# Mutating an antibody against a STAS/SEC14 domain protein

The starting design is an antibody Fv modelled against a STAS/SEC14 domain-containing protein from Zetaproteobacteria. Its heavy chain lies against the target's Q108, Q118–E121 and W129, while its light chain covers the helices bearing I70–I82 and S105–A110.

Target: MHQNRSINRSGAISYRLLINQEDDVLRVKLSGQWAYRDSKAFWAMVVRKSQARGLNKVLVMFQLVDSISIQQACELARSASIAFRDQNIRLAVADCNKRSFPNISFWQMAADGSNSSQLFEQMNDAEQWLENN

Starting design: VH: EVQLQESGPSLVKPSQTLSLTCSVTGDSVTNNYWSWIRKFPGNKLEYMGYIGYDGETYYHPSLKSRISITRDTSKNQYYLQLNSVTTEDTATYYCASGGLRVWGAGTTVTVSS VL: DIVLTQSPATLSVTPGDSVSLSCRASQSVNKALHWYQQKSHESPRLLIKYADIRLSGIPSRFSGSGSGTDFTLSINSVETEDFGMYFCQQQLTWPPTFGGGTKLEIK

Predicted complex (target, then binder):
């Protein structure tokens, strides 16, 4: 189990990153405050961790203190599409506290025939979707 | 692979209800977001709405008072119902996956007396 | 609703020409702008998502660019199978909206 923090030490709240494996799924949980400039690096790390473990199922769980902006949600979805292109990895994203994302329609556009992804408001639904697919 | 096919009447009278079926193969109707889109004469496209994996629906504001999107998980189908149609509802209707990656072939519906 | 204005309405070209199709949004859509092709008697086909991400199986002669309000679909060396309609679509702000289309036709 790996736990990472932002290195922002000016006395401010930073995000927390918890990574573990449960069954055949890589589980990545983000809590705290998201810094949008990290989206490309975040997805690259997720892909690298999944590849290192030989996993093709990933659950990313968001529990942020503030909702990300529409612009941040767009960049997050766009960078995921780039990072998961031509990867054989199924991605589920869960909004665990129902306040991290402003609009779920962005994640509909991340799906294509070679890179399956879905956004969920409930962790159980995300887990069922990964198990059934 | 996912495939979608629309079915329903090609002719509907004004003031009636338009009902269309989308049959989904290659995926479960509970595993995705499913949309309805229409194309008017003159090549104007309108996103009508969708039903989510959990059964929640979202509709274009101009249609909200008369549109319904539903599903039947046992038949692996989802449906469009549009009430009180007029000739301005004449269009080709498409079902599509949530990302609009996979589209049905479309079905042309004419609203005419 | 966000209005997308496509220009020109019609492009008449010879196979081998390179073309650019314009889509302008009435307000910023960031990069949440997608491009579709629709040939005669076919359903729309998604070509480019998020302004510049080409989908798997789409020929490399297609490319997209832009952000905010101004977007371009480029086709390098048009082939005979490329003739048809091209639509842009935004999905930043509900409801999603489409442009009026550009017809690419043989000269």
């Amino acid at each position: 189990m790996h736990q990472n923090r932002s290195i922002n030490r000016s006395g401010a709240i930073s995000y927390r990153l918890l990574i573990n494996q449960e069954d055949d799924v890589l589980r990545v949980k983000l809590s705290g405050q998201w810094a949008y400039r990290d989206s490309k690096a975040f997805w690259a790390m997720v892909v690298r961790k999944s590849q290192a473990r030989g996993l093709n199922k990933v659950l990313v769980m968001f529990q942020l203190v503030d909702s990300i902006s529409i612009q941040q949600a767009c960049e997050l979805a766009r960078s995921a599409s780039i990072a998961f292109r031509d990867q054989n990895i199924r991605l589920a994203v869960a909004d665990c506290n129902k306040r991290s994302f402003p609009n779920i329609s962005f994640w509909q556009m991340a799906a294509d025939g070679s890179n399956s992804s879905q956004l969920f408001e409930q962790m159980n639904d995300a887990e069922q979707w990964l198990e059934n697919n | 692979e996912v495939q979608l096919q629309e079915s329903g009447p090609s002719l509907v009278k004004p003031s009636q209800t338009l009902s269309l079926t989308c049959s989904v193969t290659g995926d479960s109707v509970t595993n995705n977001y499913w949309s309805w889109i229409r194309k008017f004469p003159g090549n104007k496209l309108e996103y009508m709405g969708y039903i989510g994996y959990d059964g929640e629906t979202y509709y274009h504001p101009s249609l909200k008072s008369r549109i319904s999107i539903t599903r039947d998980t046992s038949k692996n189908q989802y449906y469009l119902q549009l009430n009180s149609v007029t000739t301005e509802d004449t269009a080709t209707y498409y079902c599509a996956s949530g990302g609009l990656r996979v589209w049905g072939a479309g079905t042309t519906v004419t609203v005419s007396s | 609703d966000i209005v997308l204005t496509q220009s020109p309405a019609t492009l008449s070209v010879t196979p081998g020409d390179s073309v650019s199709l314009s889509c302008r949004a009435s307000q910023s859509v960031n990069k949440a702008l997608h491009w579709y092709q629709q040939k005669s008697h076919e359903s729309p086909r998604l070509l480019i998502k998020y302004a510049d991400i080409r989908l798997s199986g789409i020929p490399s002669r297609f490319s997209g660019s832009g952000s905010g309000t101004d977007f371009t679909l480029s086709i390098n060396s048009v082939e005979t199978e490329d003739f048809g309609m091209y639509f842009c679509q935004q999905q930043l702000t509900w409801p999603p909206t489409f442009g009026g289309g550009t017809k690419l036709e043989i000269k």

All structures and outcomes here are computed predictions about the interface, not measurements. Numbering is sequential along each chain. Antibody residues are marked heavy or light, and unmarked residues are the target's. Each round mutates the incumbent, the best design so far.

## Round 1

Q: Heavy Y33 (CDR-H1) packs against Q108 and Q118 and hydrogen-bonds to L119's backbone. How would you characterise heavy Y33L?

A: Predicted binding is severely impaired. No reliable pose emerges, perhaps because leucine lacks tyrosine's ring and hydroxyl.

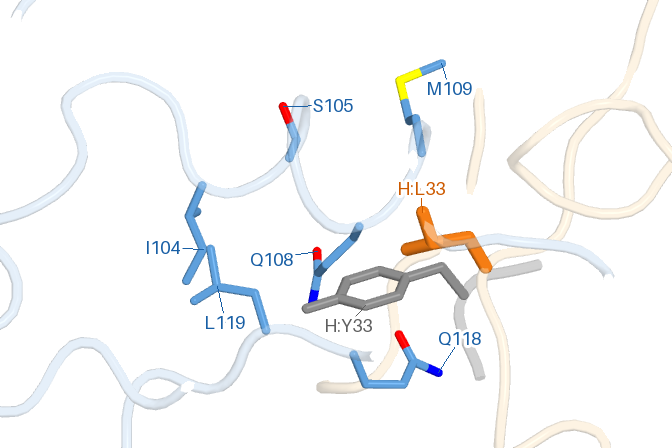
Heavy Y33L near Q108, Q118 and L119, with the old side chain gray, the new one orange and target residues blue. These views use one predicted model apiece and draw its polar contacts as dashes; the discussion ignores those that don't recur across predictions.

## Round 2

Q: Heavy Y53 (CDR-H2) contacts F120, D125 and E121's backbone; light N30 (CDR-L1) touches Q71 and C74. Would heavy Y53S with light N30F bind more weakly or more strongly?

A: More strongly, by prediction, and the pair becomes the incumbent. The serine only grazes Q118 and F120, while the phenylalanine rests on I70 and Q71. Covering hydrophobic I70 may help, but neither mutation is tested alone.

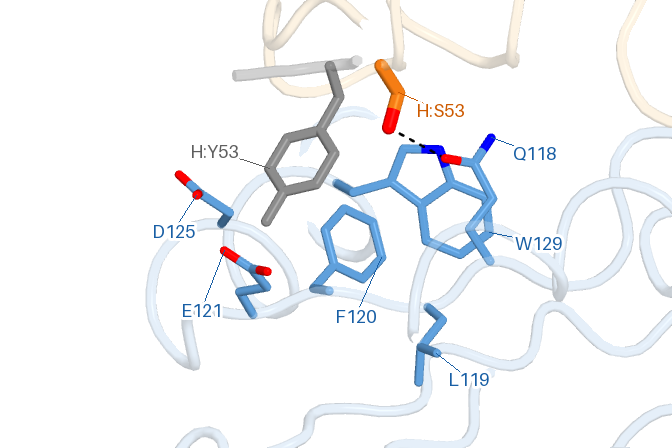
Heavy Y53S near Q118, F120 and D125.

## Round 3

Q: Light K49, in the framework, hydrogen-bonds to S81 and leans on M109. Does light K49L favour binding or disfavour it?

A: The model strongly disfavours it. Leucine still meets M109 but cannot bond to S81, and heavy N31 loses its backbone bond to W129. Lysine's polar tip probably matters.

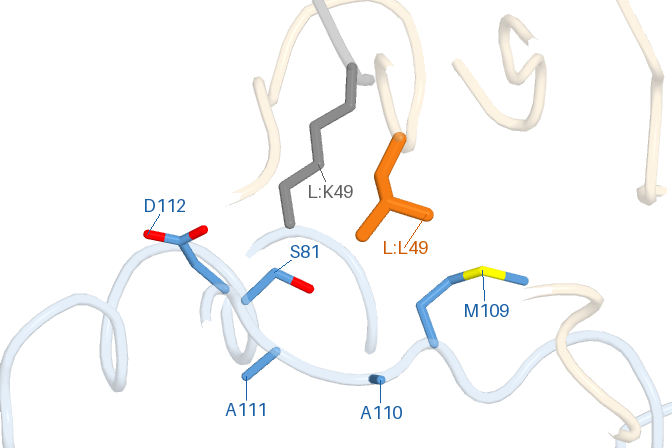
Light K49L near S81 and M109.

## Round 4

Q: Light Y50 (CDR-L2) lies against R78, S81 and M109, its backbone bonding to R78. Would light Y50K improve on the incumbent?

A: No, it is a major predicted setback, with no dependable pose. Lysine plausibly cannot replace the ring's broad packing surface.

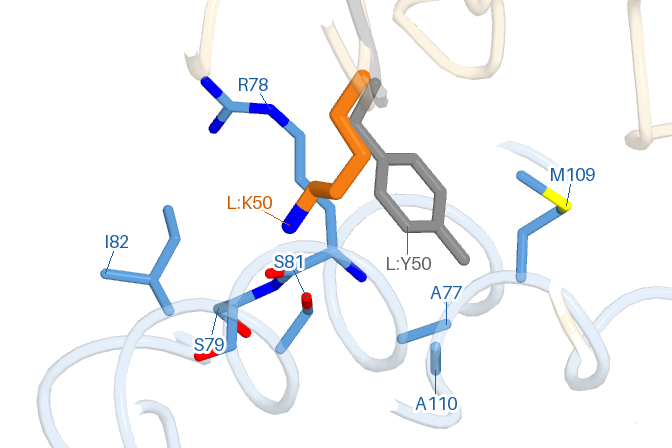
Light Y50K overlaid on the earlier pose, near R78, S81 and M109.

## Round 5

Q: Heavy E56 (CDR-H2) has no lasting target contact. In which direction does heavy E56K push binding?

A: Sharply upward in the prediction, making a new incumbent. The lysine forms a salt bridge with E121, likely turning an unfavourable charge into a complementary one. Heavy Y58 also gains packing on I104, and light W94 on S105.

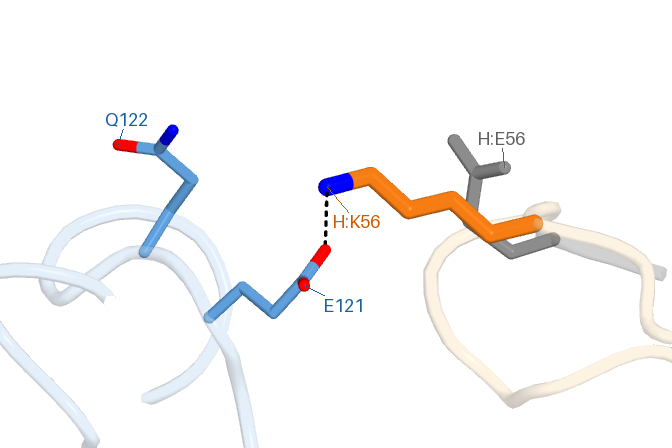
Heavy E56K beside E121 and Q122.

## Round 6

Q: Heavy N31 (CDR-H1) hydrogen-bonds to R90, Q118 and W129; heavy Y33 contacts Q108, Q118 and L119. What follows from heavy N31Y with heavy Y33H?

A: Computed binding is greatly impaired. The new tyrosine contacts W129, N132 and N133 but gives up R90 and Q118. Histidine retains Q108 and Q118 but misses L119, and heavy Y47 and heavy G99 lose their bonds to Q108. Either mutation could be responsible.

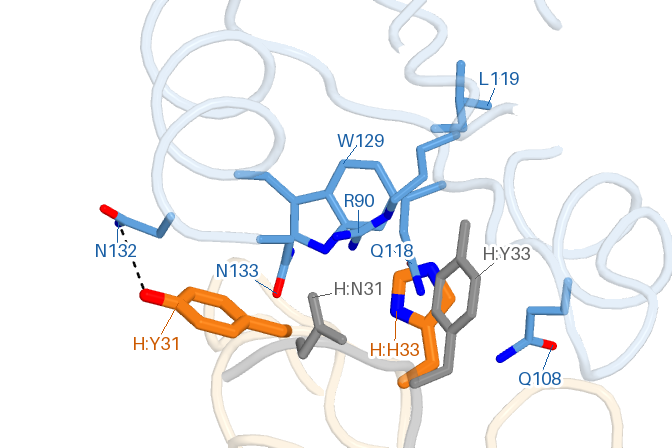
Heavy N31Y and Y33H near Q108, Q118 and W129.

## Round 7

Q: Heavy Y33 spans Q108, Q118 and L119's backbone. Would heavy Y33K bind more weakly or more strongly?

A: Much more weakly, the model suggests. Lysine keeps only Q108, which loses contact with heavy Y47, Y50 and G99. Together with the leucine and histidine variants, this suggests the site needs both tyrosine's ring and its hydroxyl's reach.

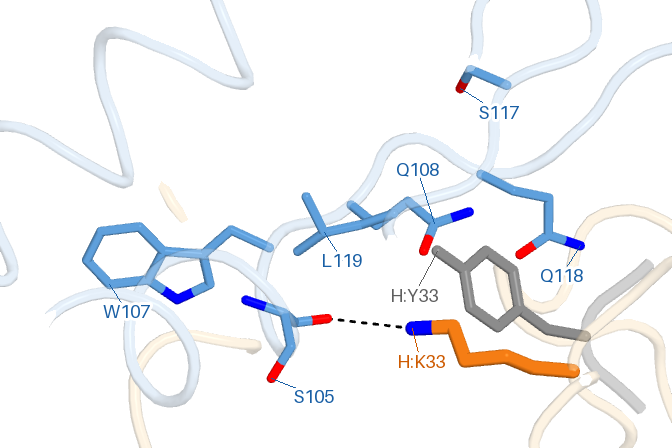
Heavy Y33K near Q108, Q118 and L119.

## Round 8

Q: Heavy S53 now hydrogen-bonds to Q118; light K31 (CDR-L1) lies against the like-charged R78. Does heavy S53Y with light K31F favour binding?

A: The prediction heavily disfavours it. Tyrosine recovers its original contacts and phenylalanine covers C74 and R78, but heavy D54 leaves D125 and heavy Y58 leaves I104. Removing a like-charge pairing does not guarantee a gain, though the individual effects remain unresolved.

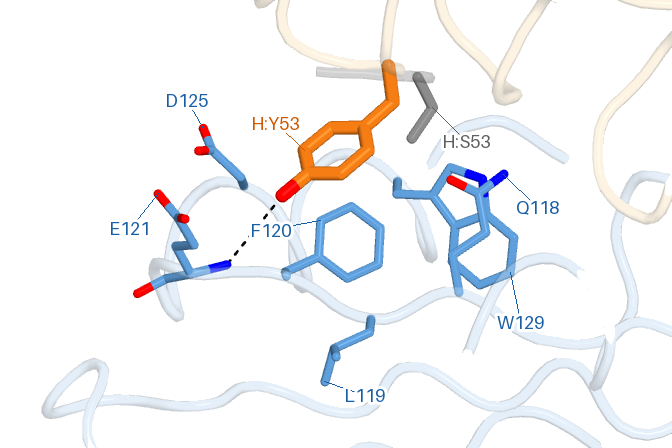
Heavy S53Y near F120, E121 and D125.

## Round 9

Q: In CDR-H3, heavy L100 brushes M109, and heavy R101 skims D112 and G113. Would heavy L100Y with heavy R101E improve on the incumbent?

A: No, the computed setback is large, and the pose is uncertain. Such faint contacts explain little; added bulk or a negative charge near D112 might be responsible.

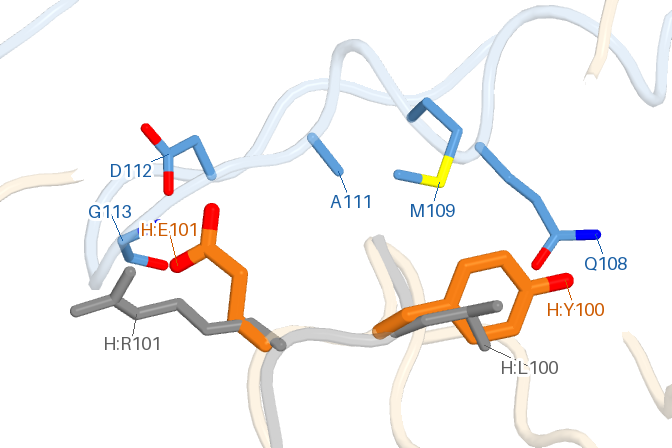
Heavy L100Y and R101E overlaid on the earlier pose, near M109 and D112.

## Round 10

Q: Light D52 (CDR-L2) forms a salt bridge with R78. Which way does light D52Y push binding?

A: Steeply downward, by prediction, with no trustworthy pose. Neutral tyrosine presumably leaves R78 without its charge partner.

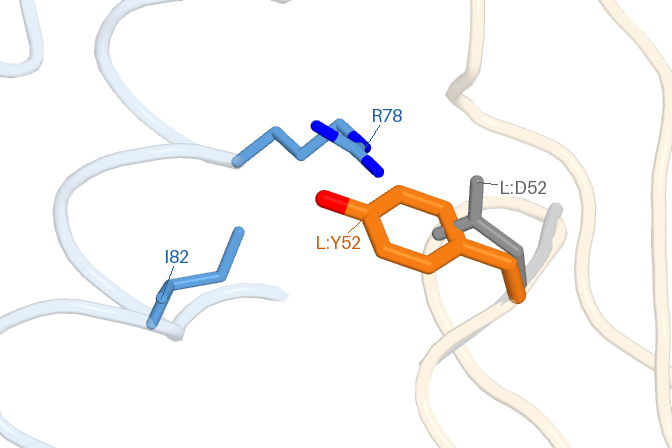
Light D52Y overlaid on the earlier pose, near R78 and I82.

## Round 11

Q: Heavy T30 (CDR-H1) grazes W129, and heavy S53 bonds to Q118. How would you characterise heavy T30L with heavy S53A?

A: Predicted binding is essentially unchanged, so the incumbent stays. Leucine remains peripheral, while alanine packs against Q118 and F120. Serine's hydrogen bond seems dispensable in this pairing.

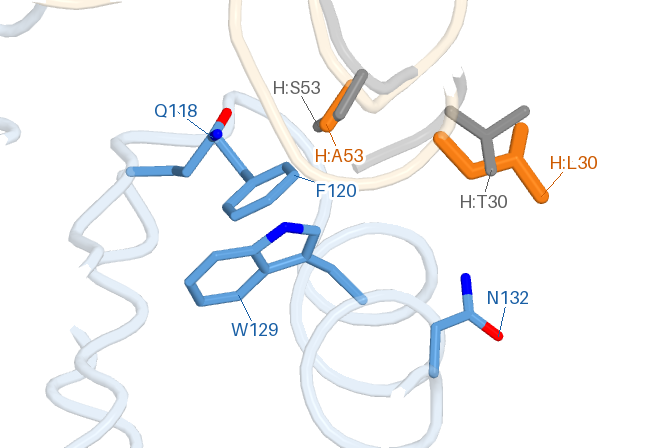
Heavy T30L and S53A near Q118, F120 and W129.

## Round 12

Q: In CDR-L1, light V29 brushes C74 and light H34 rests on M109. Would light V29M with light H34F bind more weakly or more strongly?

A: More weakly, according to the model. Methionine finds no stable contact. Phenylalanine keeps M109, but light L46 loses it and heavy Y50 loses Q108. Either larger side chain may disturb its neighbours.

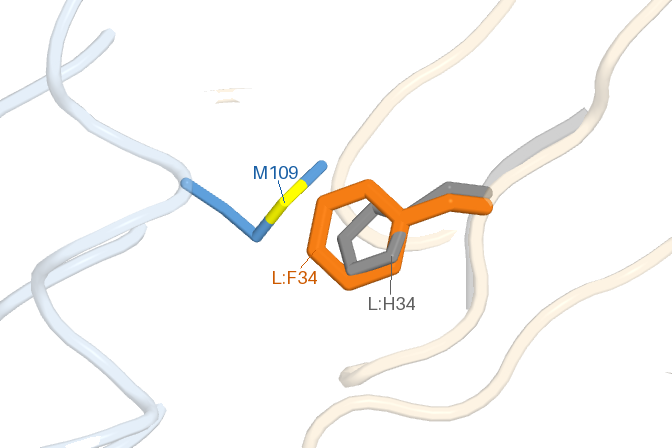
Light H34F beside M109.

## Round 13

Q: Light K31 touches R78; light Y50 now contacts A77, R78, S81, M109 and A110. Does light K31T with light Y50G favour binding?

A: The calculation strongly disfavours it. Threonine only skims C74 and M109, glycine retains just the backbone bond to R78, and several heavy-chain contacts with Q108 vanish. Losing the ring is a likely contributor, given round 4.

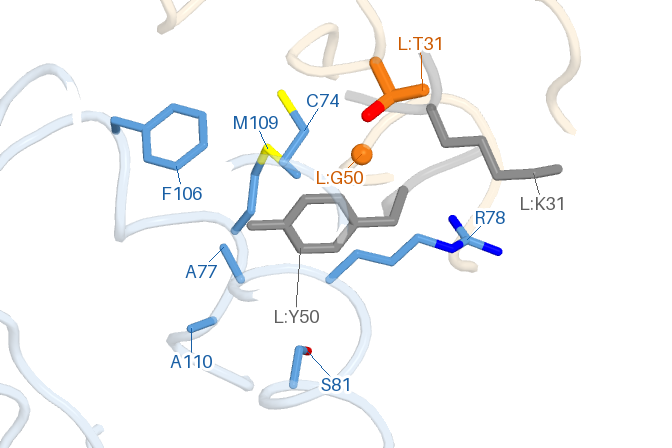
Light K31T and Y50G near C74, R78 and M109.

## Round 14

Q: Heavy S53 bonds to Q118, and light W94 (CDR-L3) packs against S105. Would heavy S53Y with light W94L improve on the incumbent?

A: No, it is a predicted setback. Tyrosine meets F120, leucine scarcely reaches S105, and heavy Y33 loses its L119 bond. Contacts with Q108 also thin. Extra bulk at heavy 53 or lost bulk at light 94 could explain it.

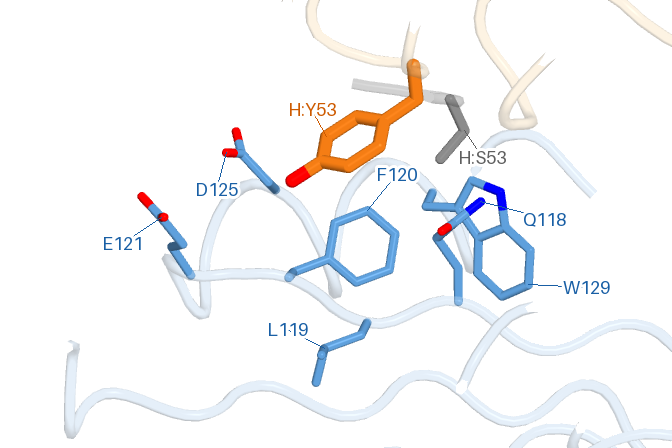
Heavy S53Y near Q118, L119 and F120.

## Round 15

Q: Light Y50 sits among A77, R78, S81, M109 and A110. Where does light Y50R push binding?

A: Far downward in the model, with no convincing pose. Repulsion from R78 may contribute, but the lysine, glycine and arginine variants all lack the aromatic ring, suggesting that packing is central.

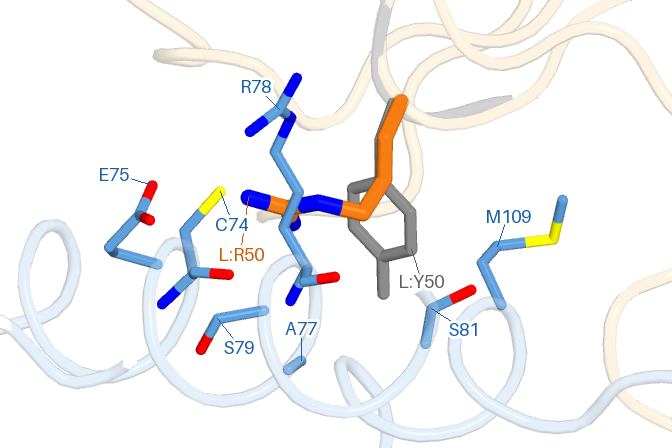
Light Y50R overlaid on the earlier pose, near R78, S81 and M109.

## Round 16

Q: Heavy Y50 (CDR-H2) packs against S105 and Q108; light K49 now bonds to S81 and the backbones of M109 and A111. What follows from heavy Y50F with light K49L?

A: Computed binding is impaired. The pose shifts, phenylalanine has no steady contact, and leucine merely grazes S81 and D112. Both mutations remove polar groups, and round 3 suggests light K49L contributes.

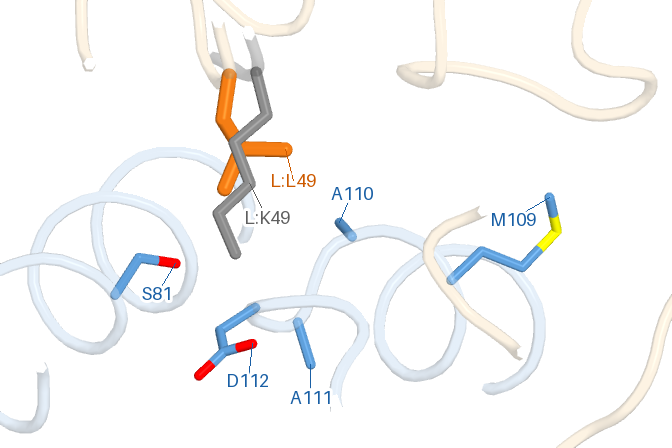
Light K49L near S81, M109 and A111.

## Round 17

Q: Heavy G99 (CDR-H3) makes a backbone-to-backbone hydrogen bond with Q108. Would heavy G99V bind more weakly or more strongly?

A: More weakly, the prediction says. The bond disappears, and light Y50 loses S81 and A110. Valine's branched side chain probably prevents the close approach glycine allows.

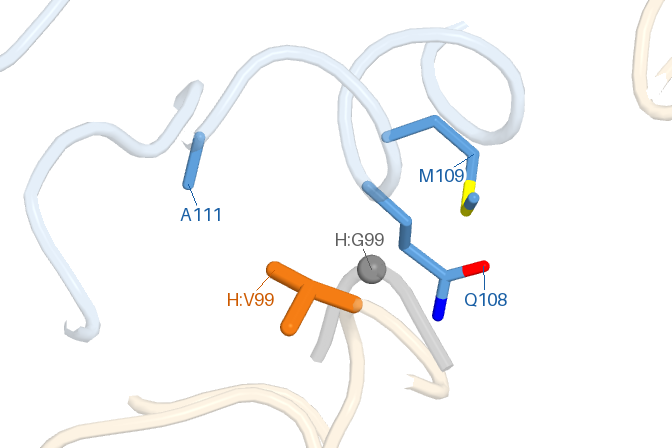
Heavy G99V near Q108, M109 and A111.

## What the target wants

The best design is the round 5 incumbent, carrying heavy Y53S, heavy E56K and light N30F. It is predicted to bind far better than the start, with a confidently modelled interface.

Final design: VH: EVQLQESGPSLVKPSQTLSLTCSVTGDSVTNNYWSWIRKFPGNKLEYMGYIGSDGKTYYHPSLKSRISITRDTSKNQYYLQLNSVTTEDTATYYCASGGLRVWGAGTTVTVSS VL: DIVLTQSPATLSVTPGDSVSLSCRASQSVFKALHWYQQKSHESPRLLIKYADIRLSGIPSRFSGSGSGTDFTLSINSVETEDFGMYFCQQQLTWPPTFGGGTKLEIK

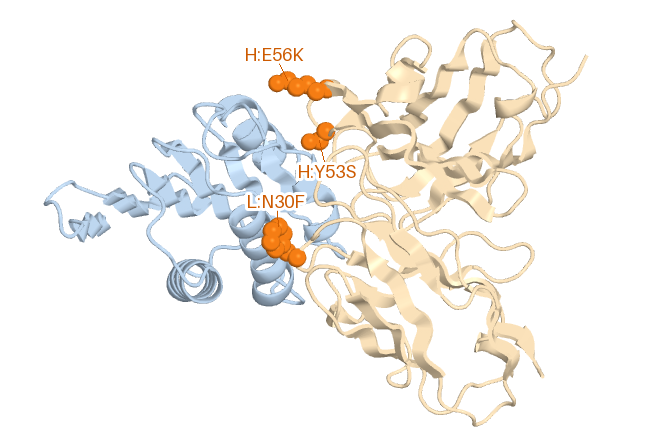
The final complex, target pale blue and antibody pale orange, with changed side chains as orange spheres.

The predictions favour tyrosine at heavy 33, spanning Q108 to L119, and at light 50, between R78 and M109. They favour complementary charges, with heavy K56 facing E121 and light D52 facing R78. Light K49 supplies hydrogen bonds around S81 and M109, and heavy G99 leaves room for Q108.

Less certainly, because these changes come in pairs, they favour a small residue at heavy 53 and phenylalanine at light 30, over I70. They argue against replacing the anchoring tyrosines, trading the polar ends of light K49 or light D52 for hydrophobic groups, and crowding the surface around Q108 and M109.